# Minibinder variants against a plasmid stabilization protein

Target, a plasmid stabilization protein from Alphaproteobacteria: MKIVFLEATTRDILWFRYYYRSVFPEGSAKAAAHLKGIQRTLAANPYAGHKSEACENVRELSITRTPFTLIYRVAPTRIEVLRLWDTRQGNGF

Starting minibinder, 91 residues: MDREELREIYLGIGDILDVDEEDFLRVGDEYPDVRRVMRKALRKIKEGKLTEREADEVLILIFLAVMQVLEEDYEEERKRALRKAEEVINQ

The predicted pose of the binder on its target:
Amino acid sequence: MKIVFLEATTRDILWFRYYYRSVFPEGSAKAAAHLKGIQRTLAANPYAGHKSEACENVRELSITRTPFTLIYRVAPTRIEVLRLWDTRQGNGF
Amino acid sequence: MDREELREIYLGIGDILDVDEEDFLRVGDEYPDVRRVMRKALRKIKEGKLTEREADEVLILIFLAVMQVLEEDYEEERKRALRKAEEVINQ
């Protein structure tokens, strides 16, 4: 199943890149690899994340060794990423 | 725009979004609206007319547009991403 990031995630991805470029650069290569890898995991197993307590039909999958979580839904033909959420910025969606 | 120039765009952000380089290049060859925005973005970046944040934002939006094309073209989402990229380029 294909995975796409919705346009609304643009600012989340900007924060991810800024964080690993400016705030914690020593983690940058591993974080990029983990983010890329989790996209492949979801493409192969769309239900790998757990159901969100905050929203029906939304799932969450934490990115290993980062403070980031993918918040996504499984649409009929594709996986749609709704947020790349930095868990230290707040709760939920 | 030749494939070497498209590859430069890909290398700017392809380390975090799961889009194969050849798929990225093929979309640039096959979708004129995507290619036009790619060309405009590269020109602005090379001219030093975008801040680092603006360049990242434009590159992300181009990648999101490419993702909408792969396997099944979600035209409205592709066009929305490209319009947003052009807004950044033209500001």

The target site combined a strand carrying Val4 and Phe5 with a helical surface around Thr10, Ile13 and Leu14. It was rich in basic residues, including Lys2, Arg17, Arg21, Lys36, Arg40 and Arg78. The binder met it mainly through helix 4 and the loop after helix 1.

All structures and outcomes here were computed predictions, untested by experiment. Each variant was built on the reference, meaning the best design so far, and compared with it.

## 1. I13D+E57Y+E77F

I13D+E57Y+E77F scored far below the starting design and was dropped. Binder Asp13 lost isoleucine's marginal contact with target Arg17, and binder Gly12 lost its backbone hydrogen bond to that arginine. New packing, by binder Tyr57 on target Thr10 and binder Phe77 on target Leu6, evidently did not compensate. No single mutation could be blamed.

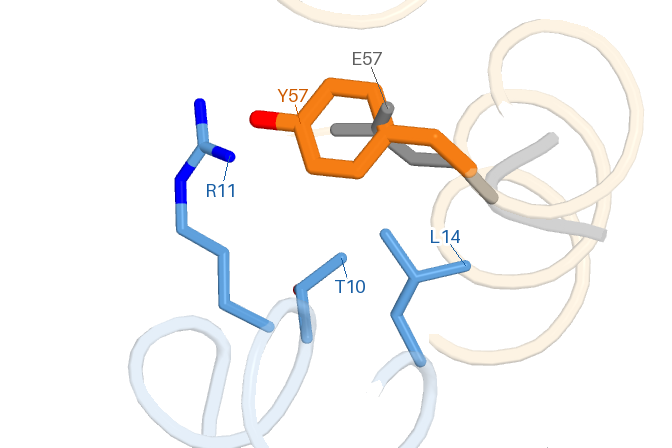
E57Y, with the old side chain in gray, the new one in orange and target Thr10, Arg11 and Leu14 in blue. Only one of the repeated predictions is pictured each time, with dashes for its possible hydrogen bonds; the description keeps to bonds found in a majority of the models.

## 2. I60N

I60N came out far behind in the prediction. Binder Ile60, in helix 4, had rested against target Thr10, Ile13 and Leu14, whereas the asparagine variant could not be placed reliably. A polar amide probably suited this largely nonpolar patch poorly, since burying it costs hydrogen bonds to water.

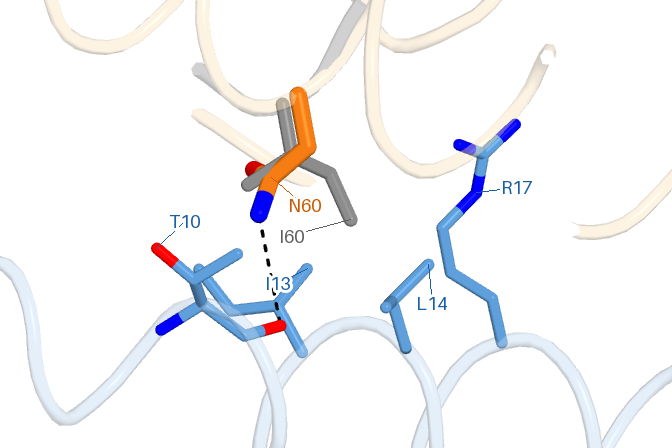
I60N beside target Thr10, Ile13, Leu14 and Arg17.

## 3. G12P+I60K+E71G

G12P+I60K+E71G scored far below the reference, and the binder's position was uncertain. Lysine put a charge where binder Ile60 had met nonpolar side chains, a plausible cause. Proline in helix 1 and glycine in helix 4 could also have destabilized those helices.

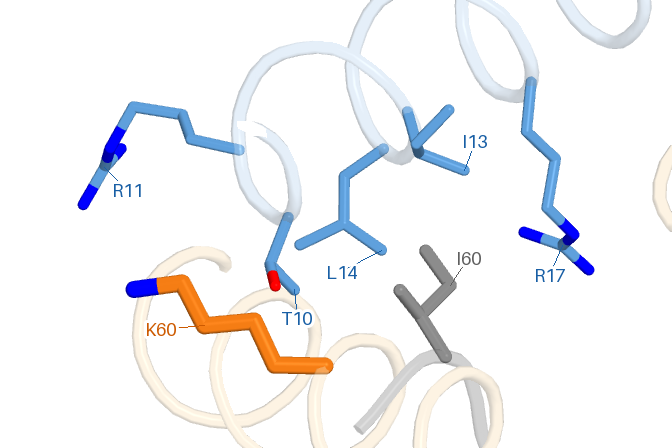
I60K near target Thr10, Ile13, Leu14 and Arg17.

## 4. D18H+M67F

The prediction put D18H+M67F far behind. In the binder loop, His18 kept the backbone hydrogen bond to target Gln39 but lost aspartate's salt bridge to target Arg40 and its packing on Lys36 and Arg40. Binder Phe67 touched target Val4 and Phe5, as methionine had. Either the loop losses or the stiffer, bulkier ring could have been responsible.

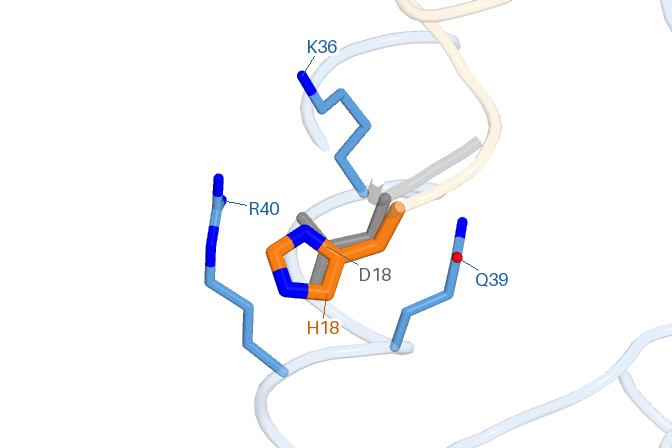
D18H beside target Lys36, Gln39 and Arg40.

## 5. I13F

I13F scored far above the starting design and became the reference. Binder Ile13, in helix 1, had only grazed target Arg17, while phenylalanine packed against both Arg17 and the target's own Ile13. The larger, flat side chain probably filled space that isoleucine left open. Nearby, binder Ile16 traded contact with target Arg17 for Leu35.

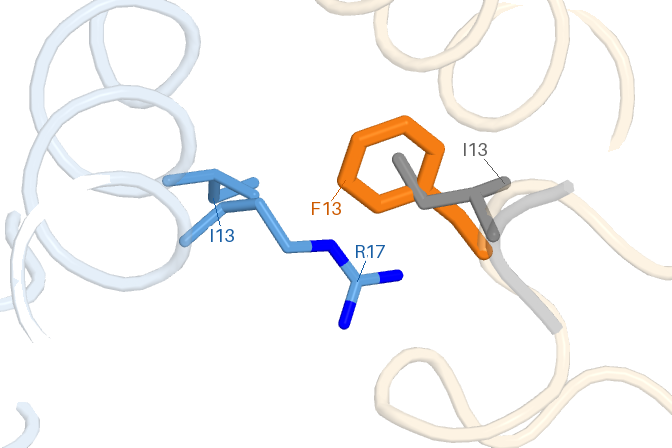
I13F beside target Ile13 and Arg17.

## 6. L70F+E71S

L70F+E71S came out ahead and was carried forward. At the end of binder helix 4, Phe70 lay against target Lys2, which leucine had scarcely reached. Binder Ser71 gave up glutamate's packing on target Lys2, Val4 and Arg78, only brushing the last. Binder Met67 shifted from target Val4 to Ile3. Which mutation helped remained unresolved.

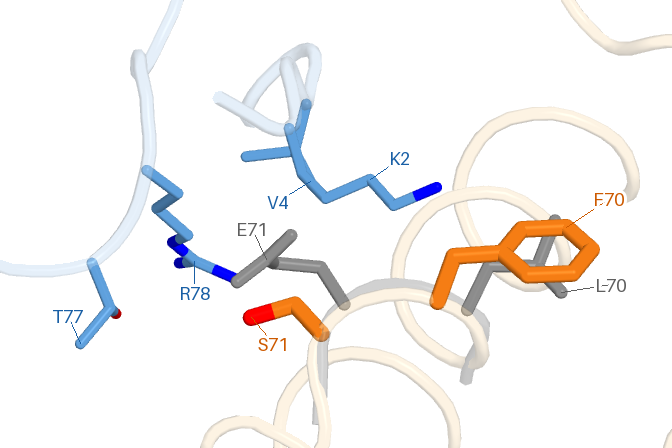
L70F+E71S near target Lys2, Val4, Thr77 and Arg78.

## 7. F13L

F13L scored below the reference, so phenylalanine stayed. Binder Leu13 still contacted target Arg17 but no longer reached target Ile13. Hydrophobic character alone seemed insufficient here, and the advantage probably lay in spanning both residues.

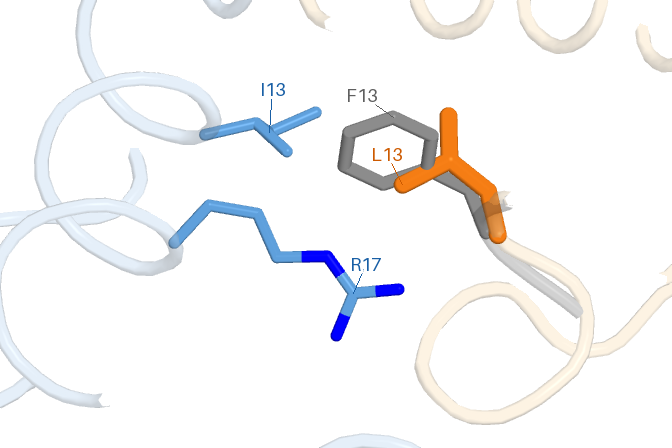
F13L beside target Ile13 and Arg17.

## 8. I60G+R80H

I60G+R80H fell far behind, yielding no dependable arrangement of the complex. Glycine removed the binder side chain covering target Thr10, Ile13 and Leu14, while histidine replaced a helix 5 arginine that had touched target Glu7. Given I60N, losing isoleucine was the likelier cause.

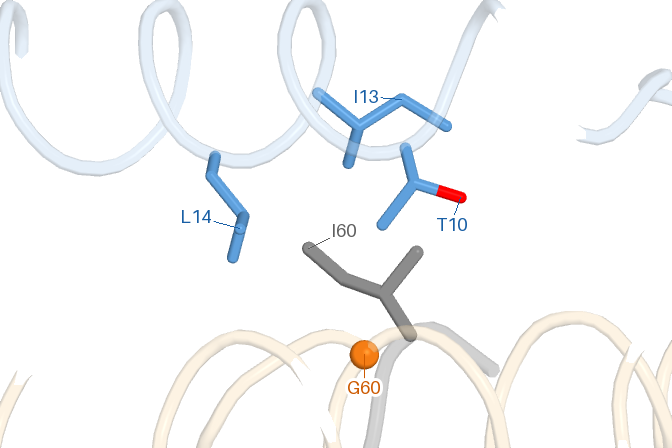
I60G beside target Thr10, Ile13 and Leu14.

## 9. D18K+R53F

D18K+R53F scored far below the reference. Binder Lys18 retained the backbone bond to target Gln39, but replaced the salt bridge to target Arg40 with a potentially repulsive pairing. In helix 4, R53F removed a like charge near target Arg11 and exchanged contact with target Leu14 for Phe93. Binder Phe13 also lost target Ile13, so the damage may have had several sources.

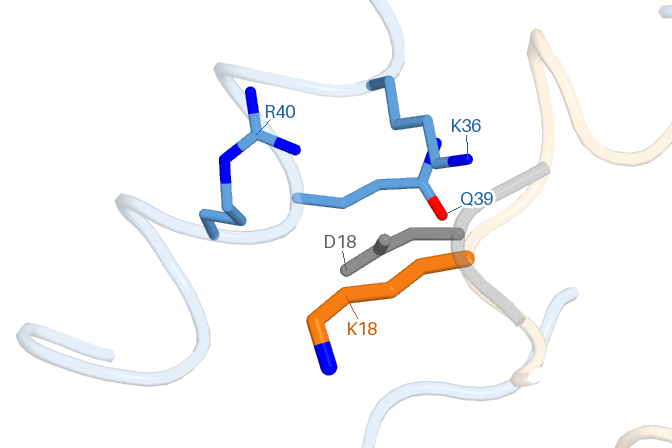
D18K beside target Lys36, Gln39 and Arg40.

## 10. L17Y+I60Y+S71Y

With L17Y+I60Y+S71Y, the design came out far behind. Binder Tyr17 kept the contact with target Phe5, and binder Tyr71 reached target Lys2 and Val4. Binder Tyr60 held target Thr10 and Ile13 but lost Leu14, while binder Gly14 lost its backbone bond to target Lys36. The added bulk may have disturbed the fit.

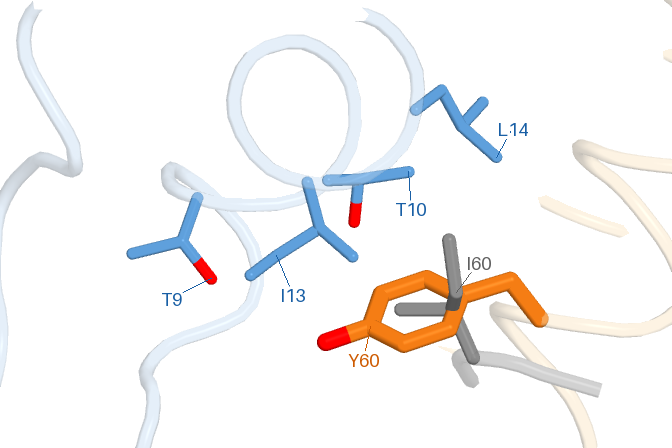
I60Y near target Thr9, Thr10, Ile13 and Leu14.

## 11. M67Q

M67Q alone scored far below the reference. Binder Met67, in helix 4, had packed against target Ile3 and Phe5. Glutamine instead hydrogen-bonded to the Phe5 backbone, and binder Phe13 and Ile16 both lost hydrophobic contacts. The new bond apparently could not replace nonpolar packing on the strand.

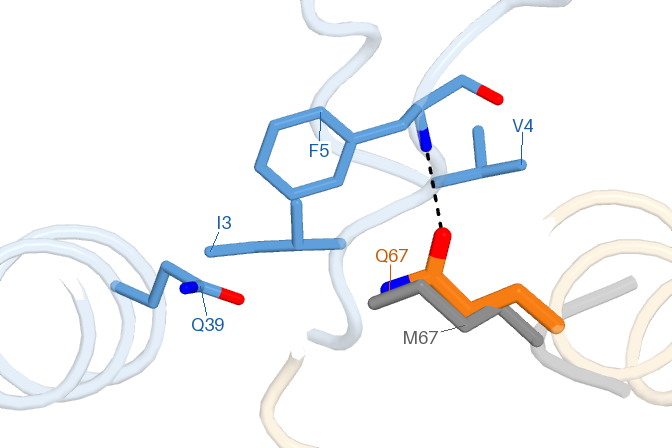
M67Q near target Ile3, Val4, Phe5 and Gln39.

## 12. K40E

K40E scored about level with the reference and was not kept. Neither lysine nor glutamate at this binder helix 3 position made lasting contact with the target, which probably explained why reversing the charge mattered so little.

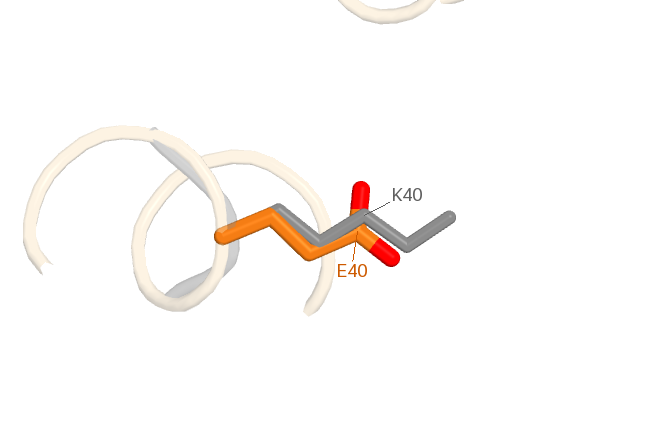
K40E, with no target residue close enough to be drawn.

## 13. L64Q+F70L+E72G

L64Q+F70L+E72G came out ahead in the prediction and became the reference. In helix 4, binder Leu64 had leaned on target Phe5. Glutamine hydrogen-bonded to the backbone of target Phe5 and Leu6, and to Thr9 and Thr10. An amide can both donate and accept hydrogen bonds, making it a plausible, though unisolated, source of the gain.

The restored binder Leu70 hardly reached target Lys2, which now formed a salt bridge with binder Asp23. Binder loop position 72 stayed out of the interface.

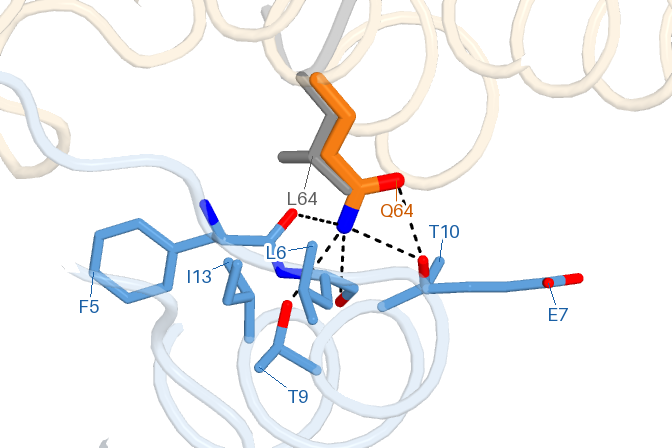
L64Q near target Phe5, Leu6, Thr9 and Thr10.

## 14. F13Y+D23Y+M67V

F13Y+D23Y+M67V scored far below the new reference. Binder Tyr13 hydrogen-bonded to target Arg17 but lost target Ile13. Binder Tyr23, in helix 2, forfeited the salt bridge to target Lys2, and the shorter binder Val67 reached target Val4 but not Phe5. Each mutation removed a contact, so each may have contributed.

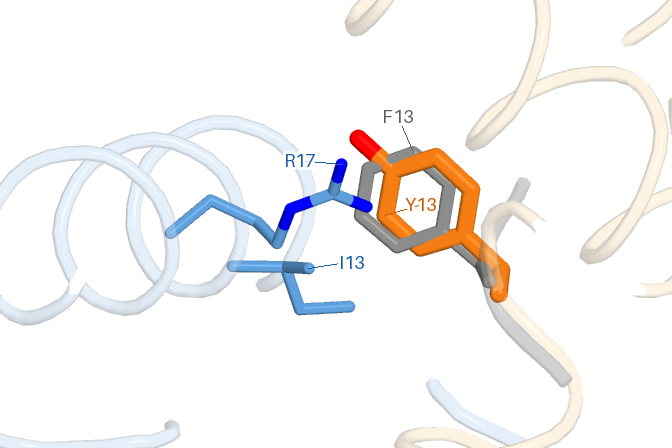
F13Y beside target Ile13 and Arg17.

## 15. D18L+L70D

D18L+L70D came out roughly even, leaving the reference unchanged. Binder Leu18 lost the salt bridge to target Arg40, but packed along target Lys36, Gln39 and Arg40 and kept the backbone bond. Binder Asp70 gained a salt bridge to target Lys2. Either leucine was an adequate substitute or the two mutations offset each other.

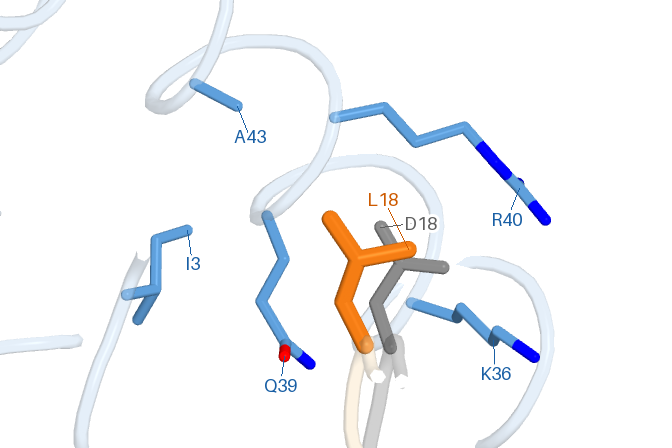
D18L near target Lys36, Gln39, Arg40 and Ala43.

## 16. G14S+D15E

G14S+D15E scored about the same as the reference and was set aside. Binder Ser14 preserved the backbone bond to target Lys36. Binder Glu15 lost aspartate's salt bridge to target Arg17 and only skimmed target Ala32 and Lys36, suggesting that this bridge was dispensable.

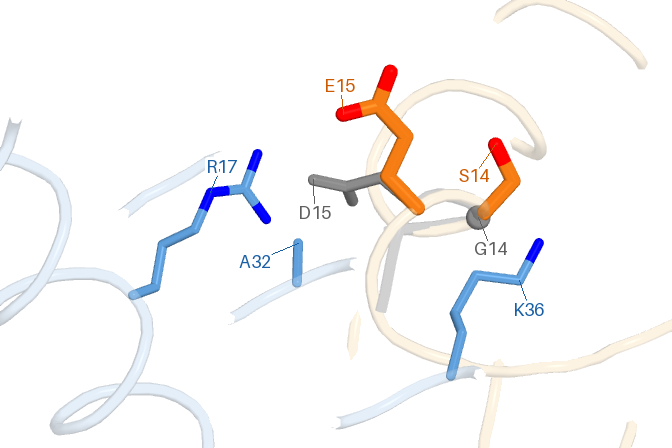
G14S+D15E near target Arg17, Ala32 and Lys36.

## 17. I16Y+Y74R

The prediction placed I16Y+Y74R about level, and the reference stood. Binder Tyr16 reproduced isoleucine's packing on target Phe16, Arg17, Ala32 and Leu35, and its backbone bond to Gln39. In a later binder loop, Arg74 still lay against target Arg78, now a like charge, and gained a salt bridge to target Glu80. Attraction and repulsion may have cancelled.

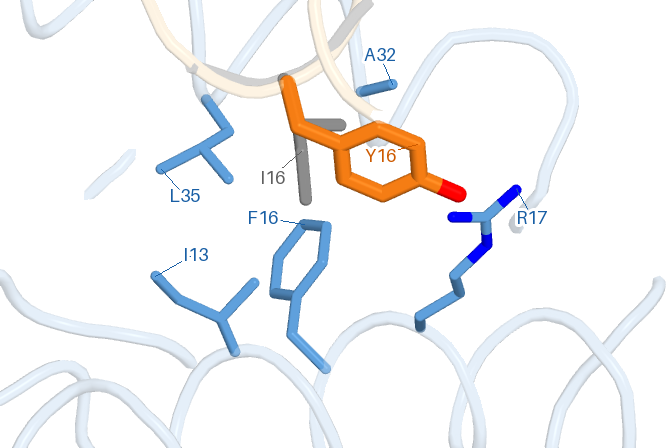
I16Y near target Phe16, Arg17, Ala32 and Leu35.

## 18. D23P+E52R+D56F

D23P+E52R+D56F came out far behind. The binder lost the salt bridges from Asp23 to target Lys2 and from its helix 4 residues Glu52 and Asp56 to target Arg21. Binder Pro23 and Arg52 made no stable contact, although binder Phe56 packed against target Leu14, Arg17 and Arg21. Removing several acids opposite a basic surface probably hurt, and proline may have strained helix 2.

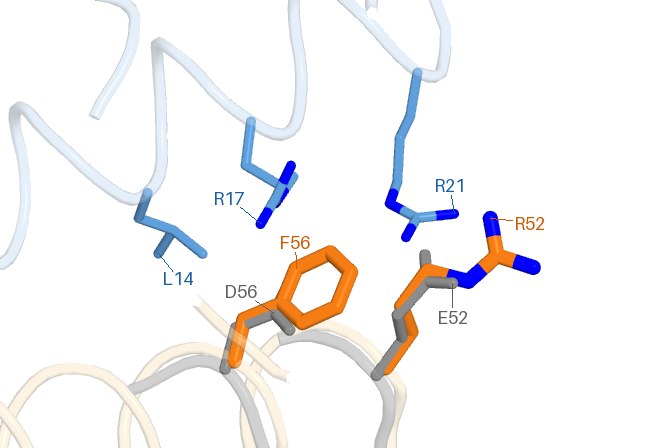
E52R+D56F near target Leu14, Arg17 and Arg21.

## 19. E52L+L70R

E52L+L70R scored roughly on a par with the reference and was not adopted. Binder Leu52 kept the packing on target Arg21 without the salt bridge. Binder Arg70 lay against target Lys2 and hydrogen-bonded to the target Ile3 backbone, while binder Asp23 lost its bridge to Lys2. Gains and losses appeared to balance.

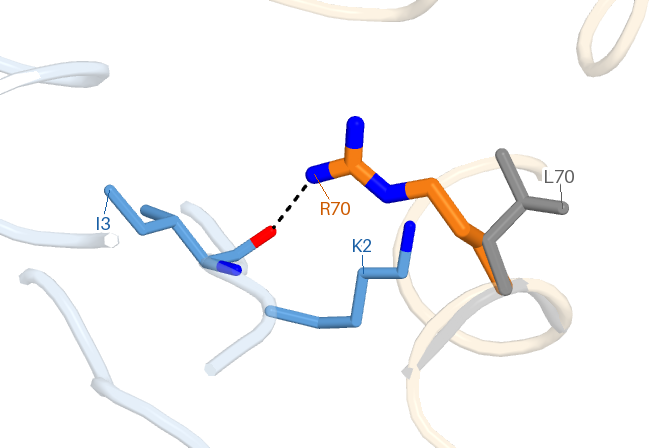
L70R beside target Lys2 and Ile3.

## The final design and what the target wants

Variant 13 was the best overall. It differed from the start by I13F+L64Q+E71S+E72G and scored far above it, with a confidently predicted interface.

Final sequence: MDREELREIYLGFGDILDVDEEDFLRVGDEYPDVRRVMRKALRKIKEGKLTEREADEVLILIFQAVMQVLSGDYEEERKRALRKAEEVINQ

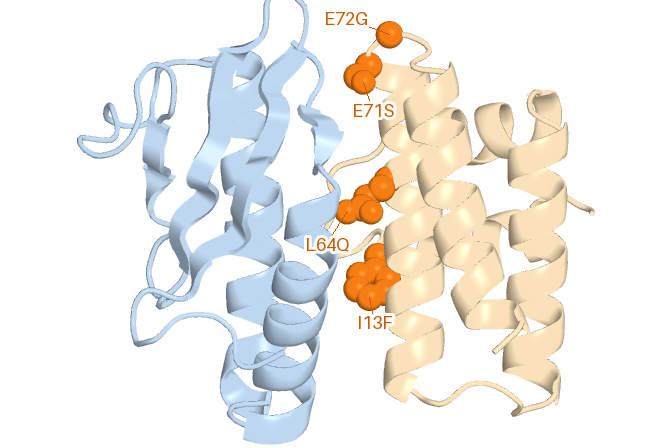
The final complex, with the target in pale blue, the binder in pale orange and side chains that differ from the start as orange spheres.

The predictions favored well-fitted nonpolar side chains at three binder positions, each supported by a single mutation: Phe13 across target Ile13 and Arg17, Ile60 on target Thr10, Ile13 and Leu14, and Met67 on the target strand around Phe5. Beside these they appeared to favor an amide at binder position 64, bonding to the target's backbone and threonines, although it was tested only in combination.

Binder loop positions 14, 16 and 18 supplied backbone hydrogen bonds to target Lys36 and Gln39, and position 16 accepted either isoleucine or tyrosine for packing. Binder acids at 15, 18, 23, 52 and 56 complemented the basic surroundings. Some of their salt bridges could be lost or traded with little predicted change.

The predictions argued most directly against polar replacements at binder positions 60 and 67, and against side chains at 13 that missed target Ile13. Variants that resized positions 60 or 67, put histidine or lysine at 18, or stripped the acids at 23, 52 and 56 together also fell far behind, though these always involved several mutations.